Mutating a minibinder against a Microvirga ferritin-like protein

The starting design was a 74-residue helical minibinder that lay with its first and third helices against a mostly helical site on a ferritin-like domain-containing protein from Microvirga. All structures and binding outcomes here were computed, and none came from an experiment.

Target sequence: MDPGYQINCFNRRIIAQALLRLLADTDRLAMKTQTVWWSLQGSALALLDRALERQRQDLLDGMTPLARRVRALSSDIAIDHATLNAHARIVASQPKGTSERETLRQLPLDHQKVSEVIRCARTLAATLDDDTTLSLLDLRLIAHETAMSQLKDLFSVLDERHDLLSQQANECLIPGVEVPA

Starting binder: MKKKISKKEEKEAEKAIEEIIEKVFDAMHDYADGKKGSKKELKKLLKKLKKLYKKYPDYEFLATLIDYIEKLLK

Computed backbone of the complex, before any changes:
Amino acid sequence: MDPGYQINCFNRRIIAQALLRLLADTDRLAMKTQTVWWSLQGSALALLDRALERQRQDLLDGMTPLARRVRALSSDIAIDHATLNAHARIVASQPKGTSERETLRQLPLDHQKVSEVIRCARTLAATLDDDTTLSLLDLRLIAHETAMSQLKDLFSVLDERHDLLSQQANECLIPGVEVPA
Amino acid sequence: MKKKISKKEEKEAEKAIEEIIEKVFDAMHDYADGKKGSKKELKKLLKKLKKLYKKYPDYEFLATLIDYIEKLLK
């Protein structure tokens, strides 16, 4: 029963490090979502305002259980802004010239990236019989998949509205005007 | 009967495993992002994981991680 004592302590540290990475990315994605949400204008504002507000809040609410689980698994891990910034892989700042539209279109990809980290962490937790972490990760996975699906649906509506406006422009009474490519 | 490893060997295994797992998570992020070269990096890490599991078979979660990455690369 005790031949794996050191391995069990190590297993906890491995899970905690995976959760710390997830926590860091969750924090960064929340801030990125908030920045995009505050920048919405026009049709995007009308369609996405409530969705991004709720997605940002879900991300923030999801951080507390992650942070508490990291601490429960490994008391040596400090959780502060410097540590989160060091571990995050989601790109928060967009370089010069990146449009609000481009940043908005990145959000489902960011949720997808976090979902893959969750699936891998879930595999580790399951193998190591950490049911508490498993339950937490399953809830976070559903949240990210829901957010990703919601954004894709809303982008389809936004694109459909864009196509309709283009079709209306083509039906305008301006003979001989070619629509640019 | 499983082979018992020394405390020194346990520390060596822990350092190697911890290091490779961090690289795996980095490569998985890049792969999910569609970043060029990330699939090749994951394949390289997969080979290293298999070698590490062969050397330290008591860390059974390595086998599960290997299987996960193989499914991801399918």

On the binder's first helix, Glu14, Ile17 and Glu18 gathered around target Phe10, while Phe25 sat among target Ala18, Arg21, Val117 and Cys120. Binder Glu14, Glu18, Asp26 and Asp33 formed salt bridges with the target. From the third helix, binder Phe61, Thr64 and Tyr68 covered the target stretch from Glu116 to Leu128. Each variant was made from, and compared with, the current lead, meaning the best design up to that point.

1. D26Q+F61Y was predicted to impair binding severely. Binder Asp26 had formed salt bridges with target Arg21 and Arg89, and Phe61 had rested against target Phe10, Leu124, Thr127 and Leu128. The variant had no reliable pose from which to read new contacts. Losing a charge and bringing a hydroxyl into a greasy patch could both have hurt, but their effects could not be separated.

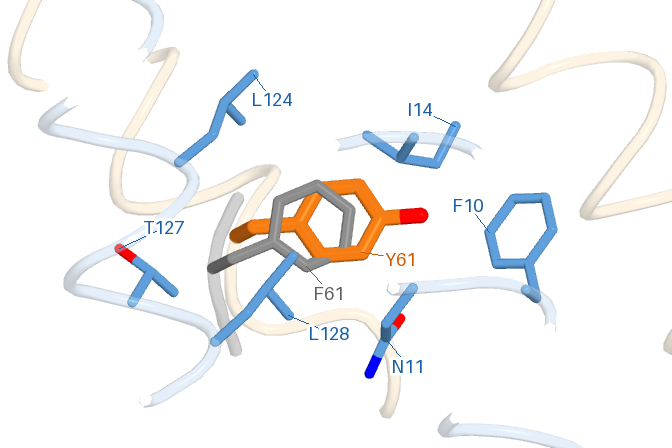
F61Y near target Phe10, Leu124, Thr127 and Leu128, with the old side chain gray, the new one orange and target residues blue. The close-ups each come from a single predicted structure, whose polar contacts are dashed; the description keeps to bonds found in a majority of the models.

2. With F25E+L72D, the modelled interaction got weaker. Binder Phe25 had touched target Ala18, Arg21, Val117 and Cys120, whereas glutamate reached only Arg21. Binder Leu72 had merely grazed target Glu116, and aspartate made no lasting contact. Hydrogen bonds from binder Thr64 and Tyr68 also disappeared. Putting a charge into a largely nonpolar pocket seemed the likelier problem, though it was not tested alone.

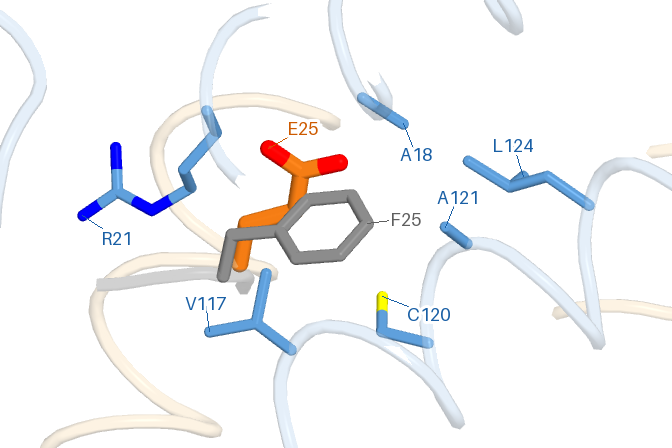
F25E beside target Ala18, Arg21, Val117 and Cys120.

3. E14D+F25R made the modelled interaction far weaker, and the binder could not be placed with confidence. Binder Glu14 had lain against target Phe10 and paired with Arg13, which a shorter aspartate might struggle to reach. Arginine at 25 would have put a positive charge into the same nonpolar pocket, close to target Arg21. Either could have contributed.

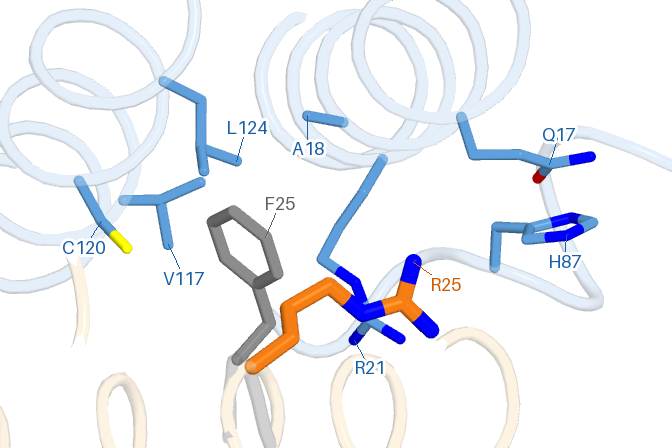
F25R overlaid on the earlier design's pose, with target Ala18, Arg21, Val117 and Cys120.

4. E10Q+Y68F left predicted binding about the same. Binder residue 10 touched target Gln6 as either acid or amide. Phenylalanine at 68 gave up tyrosine's hydrogen bond to target Glu116, but stayed against Arg119 and Cys120 and added Thr123. That suggested the ring mattered more than its hydroxyl. The starting design remained the current lead.

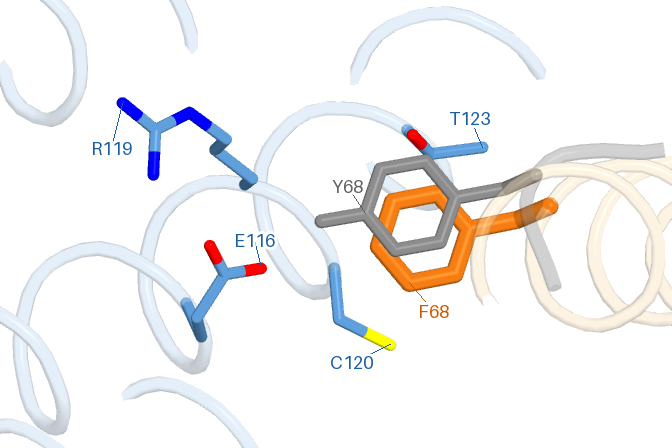
Y68F with target Glu116, Arg119, Cys120 and Thr123.

5. E14Q+D26S was predicted to impair binding. Binder Gln14 still lay against target Phe10 but lost the salt bridge to Arg13. Ser26 only brushed target Arg89, where aspartate had paired with both Arg21 and Arg89. Each mutation took an acid away from target arginines, so lost charge pairing was a plausible cause, with the share of each unknown.

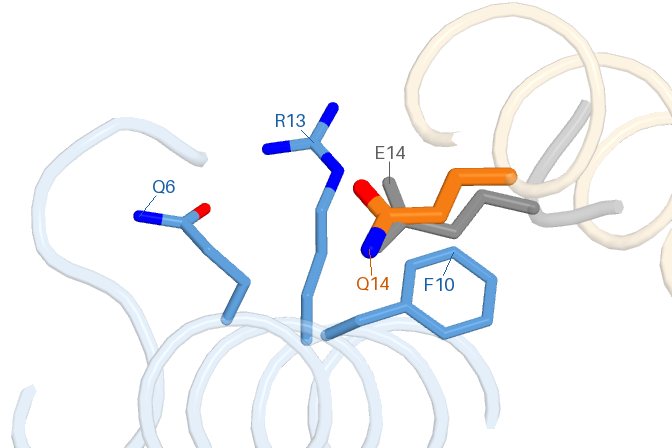
E14Q next to target Gln6, Phe10 and Arg13.

6. D33K on its own weakened the modelled interaction drastically. Binder Asp33 had leaned on target Lys113 and formed a salt bridge with it, and the lysine variant gave no dependable pose. The reversal presumably turned attraction into repulsion, although it did not show how a neutral residue would have fared.

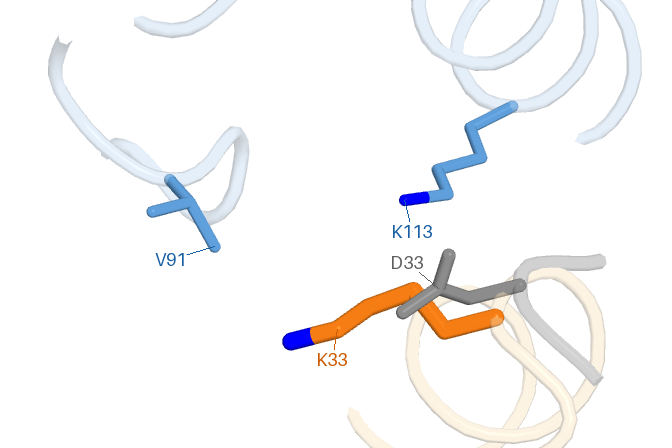
D33K near target Val91 and Lys113.

7. D58Q+F61T was predicted to improve binding. Binder Asp58, in a loop, had hardly reached target Ile7, and glutamine held no steady contact. Threonine at 61 kept target Leu124 but gave up the ring's contacts with Phe10, Thr127 and Leu128, while binder Leu65 came to rest on Leu124. A smaller side chain may have let the third helix settle better, but the contacts did not clearly explain the gain or say which mutation produced it. Both were carried forward in the new current lead.

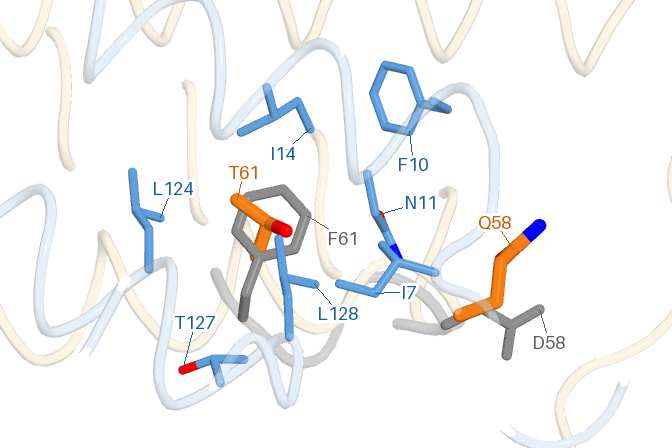
F61T and D58Q with target Ile7, Phe10, Leu124, Thr127 and Leu128.

8. The modelled interaction got stronger with H29W. Binder His29 had touched target Arg89 and Lys113. Tryptophan retained those and extended to target Asp25, Ile90, Val114 and Val117, while neighbouring binder Met28 picked up target Glu116 and Val117. The larger ring apparently filled a hollow, lined by nonpolar residues and the stems of charged ones, that histidine had left partly empty. As the only mutation, it could take the credit, and it joined the current lead.

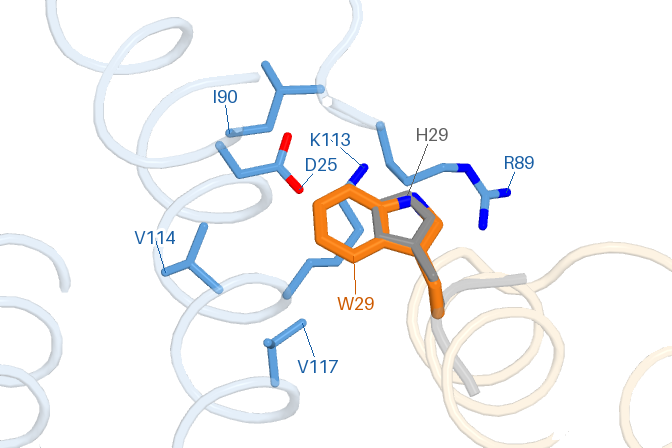
H29W among target Asp25, Arg89, Ile90, Lys113, Val114 and Val117.

9. D30E+L65T made no real difference to predicted binding. Binder Asp30 had formed a salt bridge with target Arg89, which the longer glutamate did not maintain. Thr65 only skimmed target Leu124, where leucine had packed against it. Elsewhere, binder Glu18 gained contact with target Ile14. The lost contacts were perhaps minor or compensated, and neither mutation was kept.

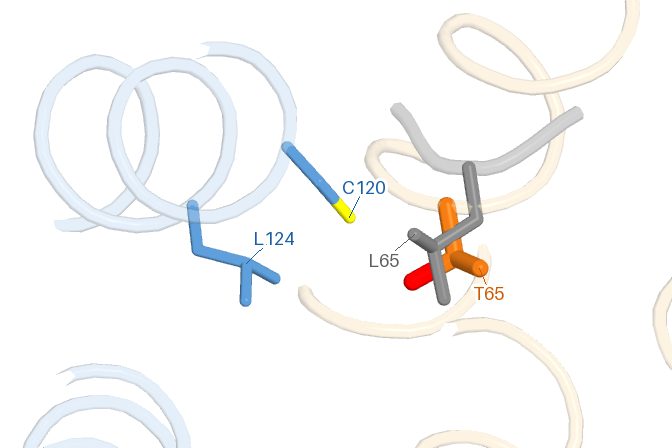
L65T beside target Cys120 and Leu124.

10. Y68G was predicted to impair binding badly. In the current lead, binder Tyr68 had hydrogen bonded to the side chain and backbone of target Glu116 and covered Arg119 and Cys120. Glycine replaced none of this, and binder Phe25 also lost touch with target Val117 and Leu124. Removing the ring probably loosened the surrounding packing, and glycine's flexibility may have destabilized the helix too.

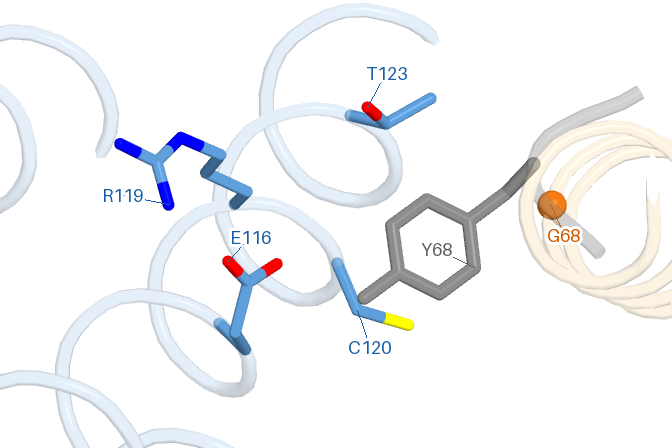
Y68G with target Glu116, Arg119, Cys120 and Thr123.

11. For I21E+E22D, the modelled interaction became much weaker and the binder shifted. Binder Glu21 touched target Ile14, as isoleucine had, and found a salt bridge with Arg13, but binder Glu18 lost its hold on Arg13 and Phe10. The shorter Asp22 scarcely reached target Arg21, giving up glutamate's salt bridge and backbone hydrogen bond. The shift also left binder Lys35 near the like charge of target Arg89. A charge against nonpolar Ile14 may have driven the move, though the pair left that unresolved.

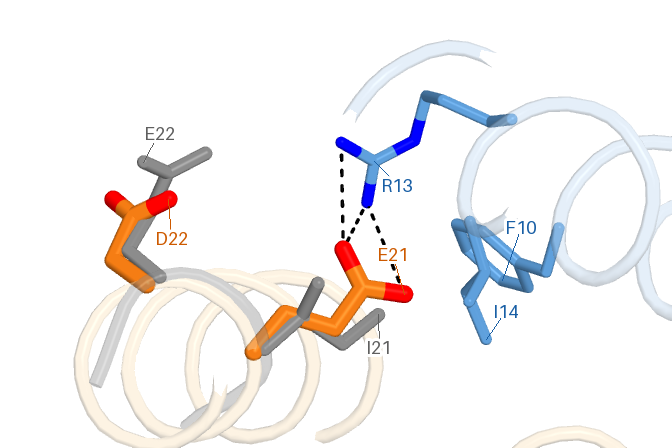
I21E and E22D with target Phe10, Arg13 and Ile14, the old binder overlaid on the new pose.

12. E60V+Y68H strengthened the modelled interaction. Binder Glu60 had made only glancing contact with target Thr127, whereas valine packed against it, a reasonable match for threonine's methyl group. His68 lost the hydrogen bonds to target Glu116 but kept a ring on Arg119 and Cys120. Binder Met28 let go of target Glu116 and Val117. The new valine contact might have accounted for the gain, but neither mutation was isolated. Both went into the current lead.

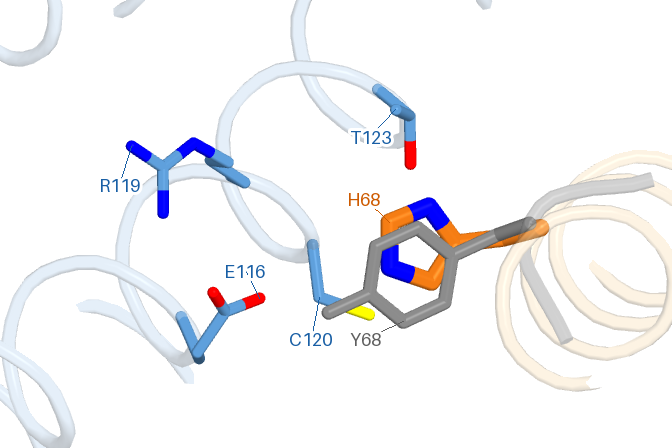
Y68H near target Glu116, Arg119, Cys120 and Thr123.

13. Predicted binding was essentially unchanged by E22N. Binder Glu22's salt bridge to target Arg21 gave way to a hydrogen bond involving backbone. A neutral polar residue thus seemed adequate here, perhaps because binder Asp26 was also available to pair with that arginine. The current lead kept Glu22.

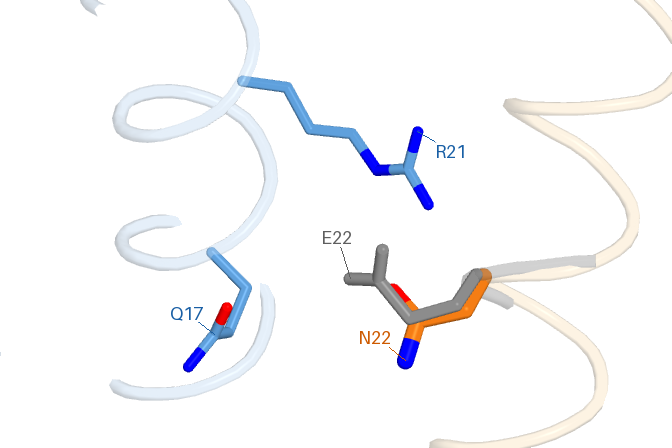
E22N beside target Gln17 and Arg21.

14. H68I was predicted to impair binding. Isoleucine stayed on target Cys120 and reached Thr123 but lost Arg119, and a salt bridge gained between binder Glu14 and target Arg13 did not make up the difference. Together with the phenylalanine and glycine variants, this suggested that position 68 suited a flat ring able to lie along the arginine, more than hydrophobic bulk alone.

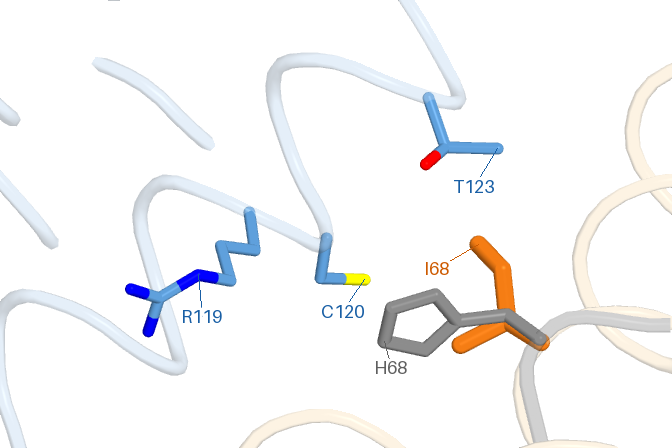
H68I with target Arg119, Cys120 and Thr123.

15. E22N+F25W left the modelled interaction about as strong as before. Binder Asn22 again traded the salt bridge to target Arg21 for a backbone hydrogen bond. Trp25 kept phenylalanine's contacts with target Ala18, Arg21, Val117 and Cys120, exchanging Leu124 for Ala121. Since E22N alone had been neutral, the pocket appeared to accept a larger ring without rewarding it. Neither mutation was kept.

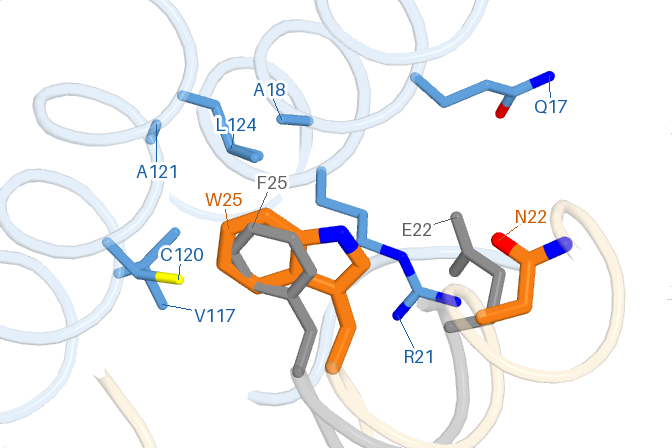
F25W and E22N with target Gln17, Ala18, Arg21, Val117, Cys120, Ala121 and Leu124.

The best design overall was variant 12, carrying H29W+D58Q+E60V+F61T+Y68H. It had a confidently modelled interface and was predicted to bind far better than the starting design.

Final binder: MKKKISKKEEKEAEKAIEEIIEKVFDAMWDYADGKKGSKKELKKLLKKLKKLYKKYPQYVTLATLIDHIEKLLK

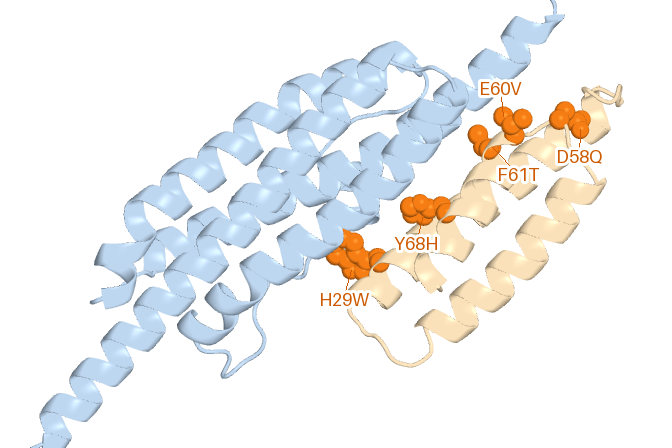
The final complex, with the target pale blue, the binder pale orange and the side chains that differ from the start as orange spheres.

For this target, the predictions favored aromatic side chains at three binder positions: tryptophan at 29 reaching target Ile90, Val114 and Val117, phenylalanine or tryptophan at 25 between target Ala18 and Cys120, and a ring at 68 over target Arg119 and Cys120. The hydrogen bond from 68 to target Glu116 appeared dispensable.

Around those rings, they favored binder Asp33 facing target Lys113 and, on evidence from paired mutations, acids at 14 and 26 near target Arg13, Arg21 and Arg89. Binder Ile21 against target Ile14, and compact Val60 and Thr61 near target Thr127 and Leu124, also belonged to the preferred design, though none was tested alone. The clearest things to avoid were lysine at 33 and glycine or isoleucine at 68. Charges at 21 or 25 also looked risky, since every variant carrying one was predicted to bind more weakly.